A lone tyrosine sits among the leucines and phenylalanines of the binding site on replication protein A 14 kDa subunit B, from Glycine subgen. Soja. The binder is a 64-residue minibinder with two helices facing this surface. All structures and binding effects here, however plausible, are computed rather than measured.

Target sequence: MDISNPAALVNAELLHFYVGRRVRIVVQVVRSDGGVVIGKSTDEKQLVVKGSPPPAAPLTTFVEVYGLVNSDKSIGAEIWTNFGDAIDMDSYNKLCQLANGEFKHLFL

Starting binder: DKKKEAEKILKEILELLIELKEDKDSGKNPGSIKVFRRAFRQAYEYYEKHYGPSPEILKKFEKQ

Folding the sequences together gives this model.
Amino acid sequence: MDISNPAALVNAELLHFYVGRRVRIVVQVVRSDGGVVIGKSTDEKQLVVKGSPPPAAPLTTFVEVYGLVNSDKSIGAEIWTNFGDAIDMDSYNKLCQLANGEFKHLFL
Amino acid sequence: DKKKEAEKILKEILELLIELKEDKDSGKNPGSIKVFRRAFRQAYEYYEKHYGPSPEILKKFEKQ
Repeated sequence: MDISNPAALVNAELLHFYVGRRVRIVVQVVRSDGGVVIGKSTDEKQLVVKGSPPPAAPLTTFVEVYGLVNSDKSIGAEIWTNFGDAIDMDSYNKLCQLANGEFKHLFL
Repeated sequence: DKKKEAEKILKEILELLIELKEDKDSGKNPGSIKVFRRAFRQAYEYYEKHYGPSPEILKKFEKQ
């Protein structure tokens, strides 16, 4: 099961910390073109998601991508999970901040 | 006090999860709920490893 895969939960502003590592990020699909998705992160930054989504189902408006960070603007997708047509972007961004910076500093 | 700060962070995640479930539109998005629950479990495992269990905090999470 892939639920045990450790990966940081991020939005676009956090990507630069994770270049070369795997993350989970929620993306609003702007355009999908045969294995490349142009998307918008919950913090309003545009990014490129490379890799073919599974052909069995079309992407919803929001998707979670599990993948390898190529740069602060690009991710190589490994797993795509449809998240439907609505998310609370502000809450997601707050969760990203709590799960990354604050936990590491406070627990050390 | 690092333990108190860690407890505050766990409670903040719980508050966001509760808010999300009370929001009519967001509470119906199973992906958002799963993300917040997964984040809580990961943070609580880290807390428990370093400070021992907090049954009070875990009990509140299990109600969500």

Every swap is made in the binder, and each trial is compared with the best design so far.

## Trial 1

Leucine goes in place of Ala6 and arginine in place of Tyr46, neither of which touches the target steadily. At first pass, the pair seems neutral for predicted binding and is not kept. Both new residues meet the target's Leu106, and Arg46 hydrogen-bonds to the backbone of His105 and Leu108. Binder Ile9 loses Leu106, which may offset these gains.

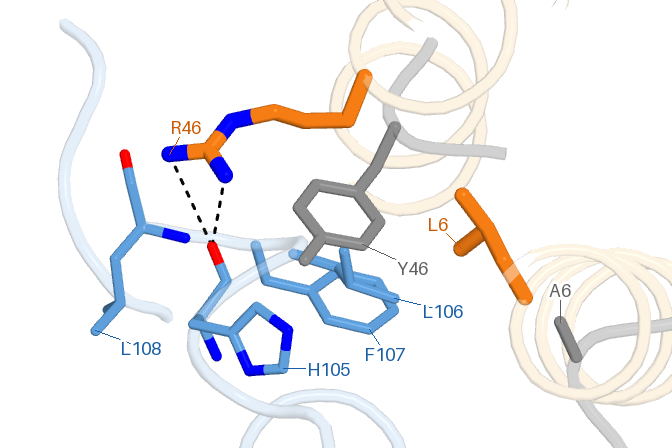
Leucine in place of Ala6 and arginine in place of Tyr46, near target His105 to Leu108, with old side chains gray, new ones orange and target residues blue. In every panel, a dashed line is a polar contact in that particular model; the text counts only contacts that most of the models share.

## Trial 2

Histidine goes in place of Ser32, which grazes the target's Ile87 from the second helix. For this variant, the predicted strength of binding persists, and serine stays. His32 rests against Ile87 and hydrogen-bonds to the Asp88 backbone, without evident benefit.

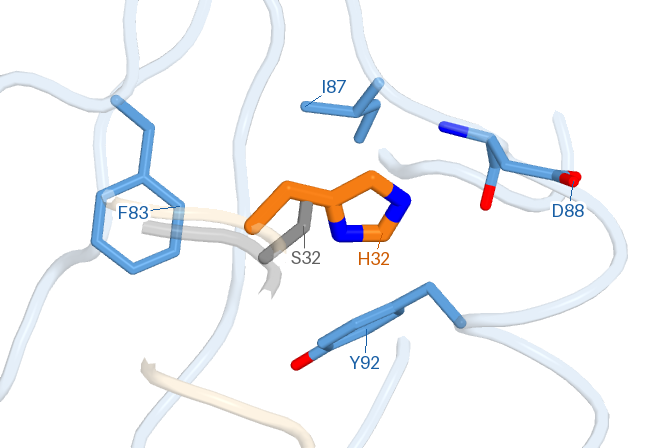
Histidine in place of Ser32, near target Ile87 and Asp88.

## Trial 3

Phenylalanine goes in place of Leu16, which lies against the target's Lys94, and serine in place of Val35, which contacts Leu9, Phe83 and Tyr92. This variant is predicted to bind about as well and is set aside. The binder shifts, with Phe16 keeping Lys94 and Ser35 keeping only Tyr92. The contacts do not explain why this costs so little.

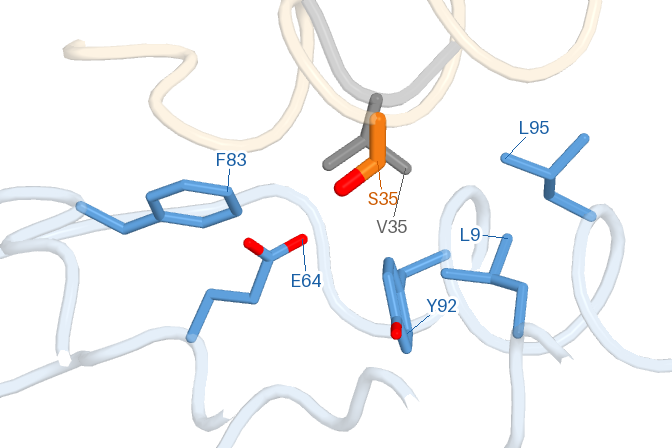
Serine in place of Val35, near target Leu9, Phe83 and Tyr92.

## Trial 4

Tryptophan goes in place of Lys2, which has no steady partner, and methionine in place of Val35, beside the target's Leu9, Phe83 and Tyr92. Under these swaps, predicted affinity moves downward, and both are dropped. No reliable binding arrangement emerges. Methionine may be too long for a spot that accepts valine or serine, although tryptophan could also be responsible.

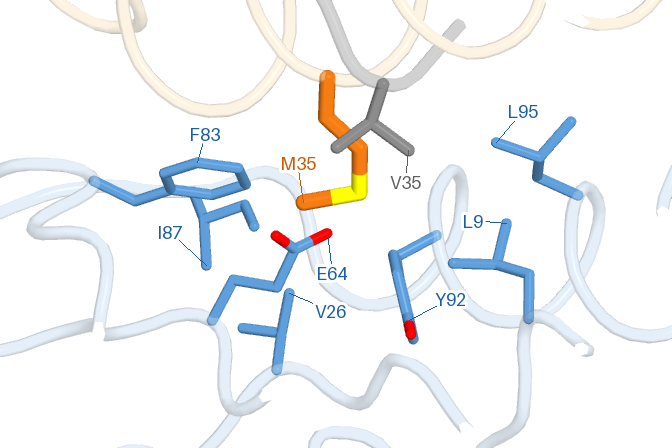
Methionine in place of Val35, near target Leu9, Phe83 and Tyr92.

## Trial 5

Methionine goes in place of Ile9, a first-helix residue touching the target's Phe103 and Leu106. In this variant, the modelled hold on the target is essentially unchanged, so isoleucine stays. Met9 also reaches Leu98 and Phe107, and binder Lys8 pairs with Glu102. Binder Ile13 loses Leu95, however, so packing may simply be redistributed.

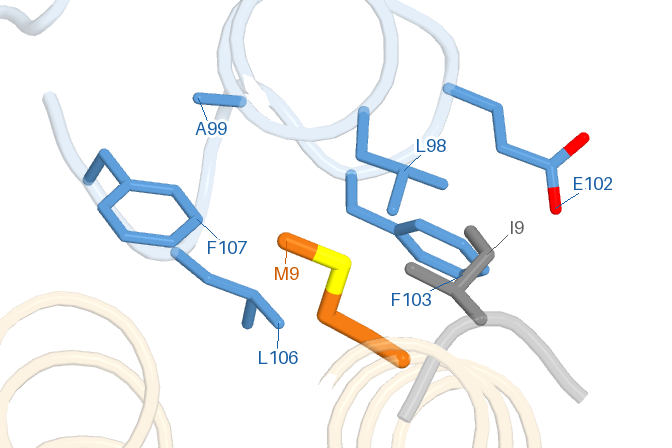
Methionine in place of Ile9, near target Leu98, Phe103, Leu106 and Phe107.

## Trial 6

Glutamate goes in place of Ser26, a loop residue without steady contacts, and lysine in place of Ala39, which faces the target's Leu95. The pair seems to hurt predicted binding and is discarded. The binder's placement becomes uncertain. Burying a long, charged side chain against leucine is a plausible cause, but the swaps are not tested separately.

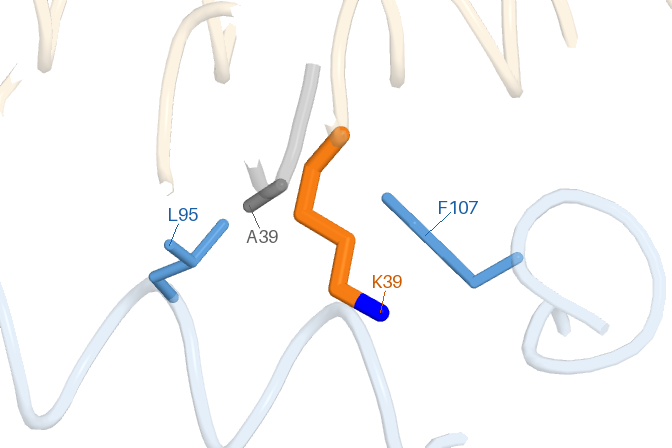
Lysine in place of Ala39, near target Leu95 and Phe107.

## Trial 7

Glutamine goes in place of Arg38, which forms a salt bridge with the target's Glu64 but also lies against the like-charged Arg24. Tryptophan goes in place of Ala43, which has no steady contact. For this variant, the computed strength of binding shrinks, and neither swap is kept. Without a dependable model of the complex, either the removed charge or the added bulk could explain it.

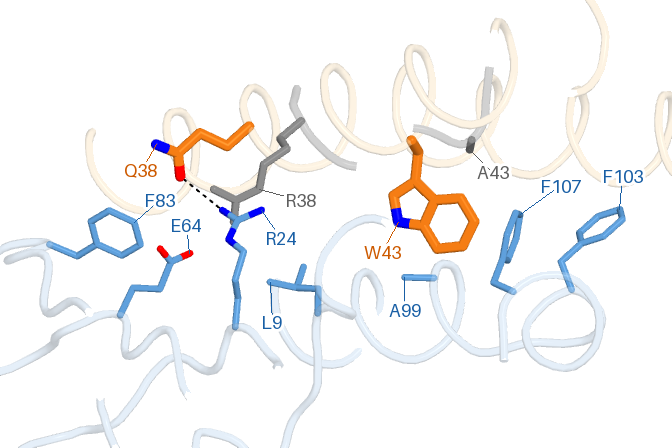
Glutamine in place of Arg38 and tryptophan in place of Ala43, near target Arg24, Glu64, Phe103 and Phe107.

## Trial 8

Lysine goes in place of Gly31, which just brushes the target's Phe83 from early in the second helix. This variant is predicted to bind far better and becomes the best design so far. Lys31 lies along Phe83 and hydrogen-bonds to the Asn82 backbone, while the first helix gains contacts with Leu98, Ala99 and Phe103. Lysine's hydrocarbon stem and terminal amine suit a ring beside an exposed backbone, and probably help seat the whole binder.

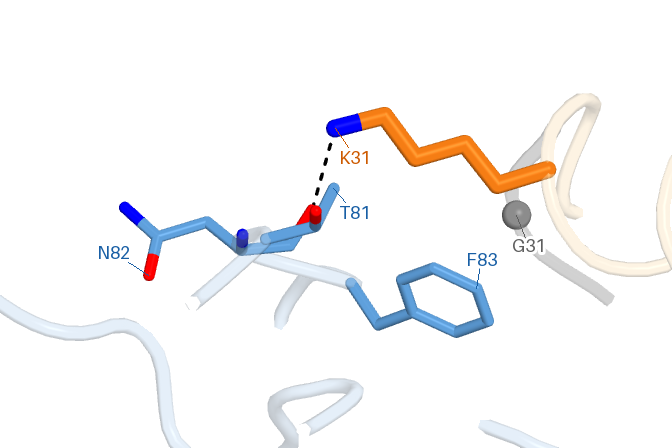
Lysine in place of Gly31, near target Thr81, Asn82 and Phe83.

## Trial 9

Arginine goes in place of both Gln42, which touches the target's Pro6, and Tyr46, which now rests on Phe103 and Phe107. Under these swaps, predicted affinity moves upward, and both are carried forward. Arg42 only skims Pro6 and Leu106, whereas Arg46 contacts Leu106 and Leu108 and hydrogen-bonds to the backbone of His105 and Leu108. Arginine suits the carbonyls exposed at a helix end. However, Arg46 brings no net gain in trial 1, so any benefit may depend on the accompanying residues.

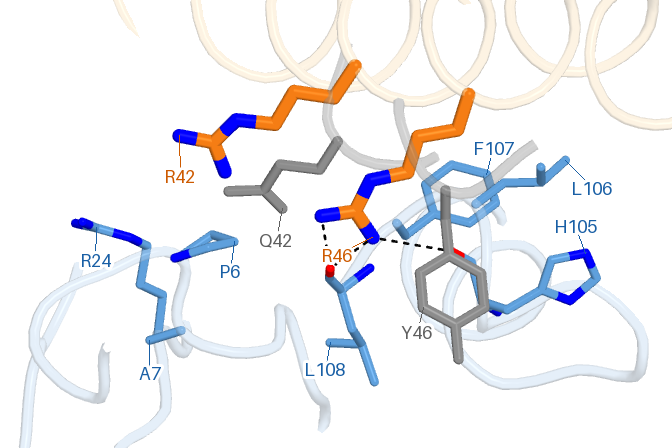
Arginine in place of both Gln42 and Tyr46, near target Pro6 and His105 to Leu108.

## Trial 10

Proline goes in place of Lys24, a loop residue with no steady contact, and leucine in place of Ser32, now lightly touching the target's Phe83 and Tyr92. In this variant, the predicted hold is stronger, and both swaps join the best design so far. Leu32 settles against Asp88 and Tyr92, as binder Val35 and Phe36 leave that tyrosine and Arg42 gains a hydrogen bond to the Leu108 backbone. Leucine may cover the ring well, while Pro24, still without a partner, may stiffen the loop.

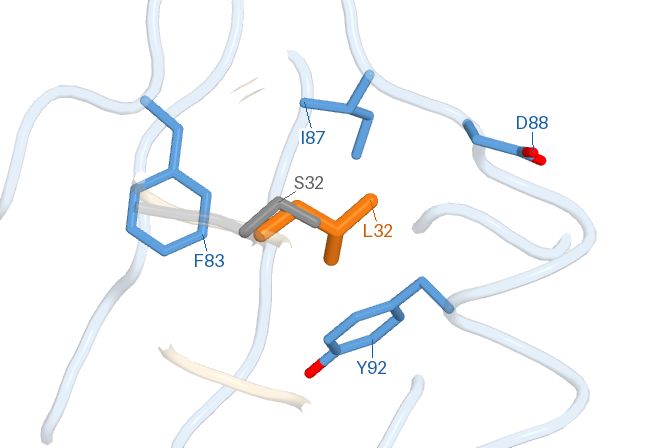
Leucine in place of Ser32, near target Asp88 and Tyr92.

## Trial 11

Tryptophan goes in place of Glu12, which touches the target's Leu98, and alanine in place of Arg46, which contacts Leu106 and the backbone of His105 and Leu108. The pair seems to hurt predicted binding severely and is rejected. Trp12 retains Leu98, but Ala46 meets only Phe107, and binder Leu32 loses Asp88 and Tyr92. The missing backbone hydrogen bonds are a likely cause, though tryptophan may contribute.

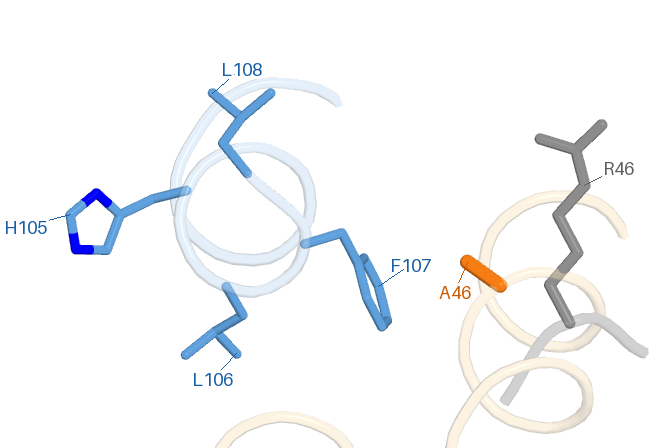
Alanine in place of Arg46, near target His105 to Leu108.

## Trial 12

Arginine goes in place of Glu5, which touches the target's Phe103 near the like-charged Glu102. Valine goes in place of Ile9, now against Leu98, Phe103 and Phe107. For this variant, the modelled strength of binding persists, and neither swap is adopted. Val9 keeps the same partners. Arg5 forms a salt bridge with Glu102 while binder Lys2 loses its own, so the exchange probably gains little.

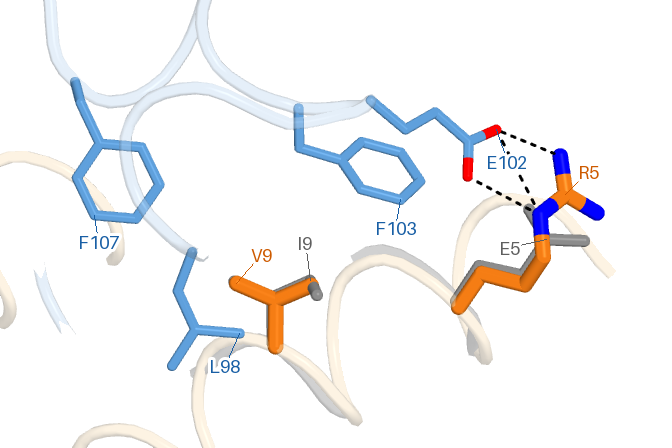
Arginine in place of Glu5 and valine in place of Ile9, near target Leu98, Glu102, Phe103 and Phe107.

## Trial 13

Asparagine goes in place of Ala43, now against the target's Leu106 and Phe107, and tyrosine in place of Arg46, which bonds to the His105 and Leu108 backbone. This variant is predicted to bind far worse and is dropped. The binder moves, leaving Asn43 only grazing Ala99 and Tyr46 only grazing Phe107. Both the lost hydrogen bonds and a polar group in a hydrophobic spot may matter.

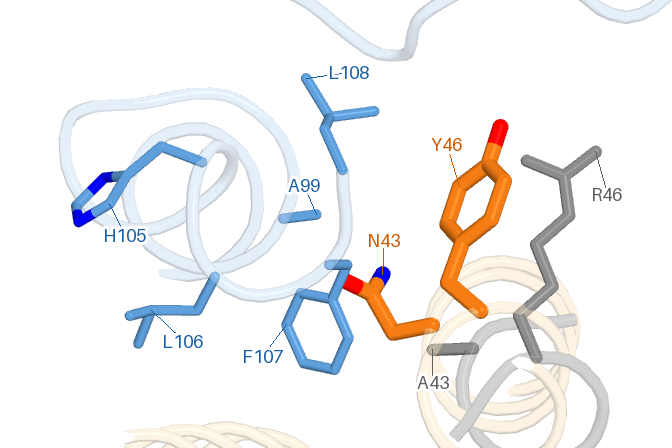
Asparagine in place of Ala43 and tyrosine in place of Arg46, near target Ala99 and His105 to Leu108.

## Trial 14

Asparagine goes in place of both Ala39, facing the target's Leu95, and Ala43, facing Leu106 and Phe107. Under these swaps, computed affinity moves sharply downward, so the alanines stay. The binder is displaced, with Asn39 still on Leu95 and Asn43 now on Phe103. These nonpolar neighbours offer amides little hydrogen bonding, and the close fit probably leaves little room.

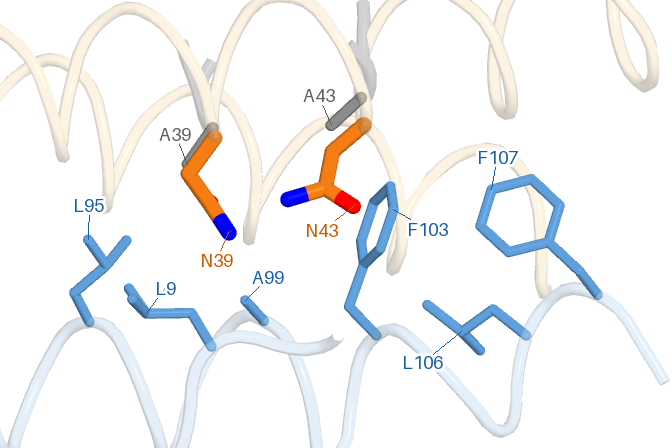
Asparagine in place of both Ala39 and Ala43, near target Leu95, Phe103, Leu106 and Phe107.

## Trial 15

Arginine goes in place of Leu20, a first-helix residue lying against the target's Asp88. In this variant, the predicted hold is weaker, and leucine stays. Arg20 forms a salt bridge with Asp88 and a hydrogen bond with Ser91. Across the interface, however, binder Arg42 and Arg46 lose their backbone bonds to Leu108 and His105, respectively, which may outweigh the local gain.

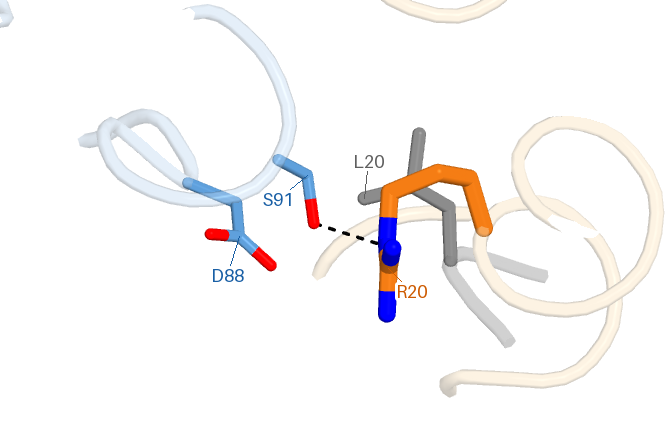
Arginine in place of Leu20, near target Asp88 and Ser91.

## Trial 16

Histidine goes in place of Arg42, which touches the target's Pro6 and Phe107 and bonds to the backbone of Phe107 and Leu108. Phenylalanine goes in place of Tyr51, which skims Phe103 and His105. The pair seems neutral for predicted binding and is not kept. Phe51 has no steady contact, while His42 preserves the Phe107 packing and the Leu108 hydrogen bond, which apparently suffice.

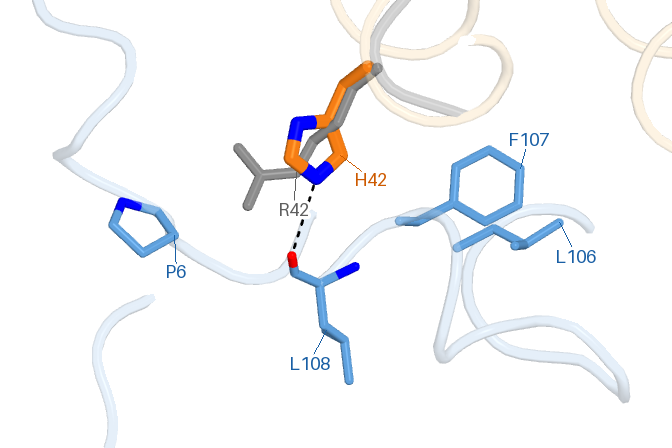
Histidine in place of Arg42, near target Pro6, Phe107 and Leu108.

## The resulting design

The best design overall comes from trial 10 and carries Pro24, Lys31, Leu32, Arg42 and Arg46. It is predicted to bind far better than the starting binder, through a confidently modelled interface.

Final binder: DKKKEAEKILKEILELLIELKEDPDSGKNPKLIKVFRRAFRRAYERYEKHYGPSPEILKKFEKQ

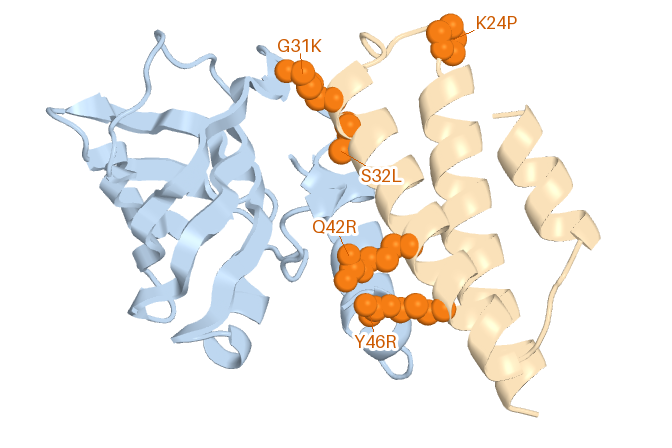
The final complex, with the target pale blue, the binder pale orange and side chains that differ from the start as orange spheres.

## What the predictions favor

The predictions favor a hydrophobic centre flanked by hydrogen bonds to the target's backbone. At one edge, binder Lys31 reaches the target's Asn82 and Phe83, and is the only swap to improve predicted binding alone. At the other, arginine at binder position 46 and arginine or histidine at 42 engage the target's His105 to Leu108, although this evidence comes from paired swaps.

Between these edges, binder Ile9, Ile13, Leu32, Val35 and Phe36 cover the target's nonpolar surface, including Phe83, Tyr92, Leu95, Leu98, Phe103 and Phe107. Binder position 9 tolerates several hydrophobic side chains, whereas 39 and 43 appear best left as alanine.

The models argue against bulky or polar residues at those alanines, against giving up Arg46 once the binder is seated this way, and against arginine in place of Leu20. A new salt bridge appears to be worth little when it costs existing contacts elsewhere.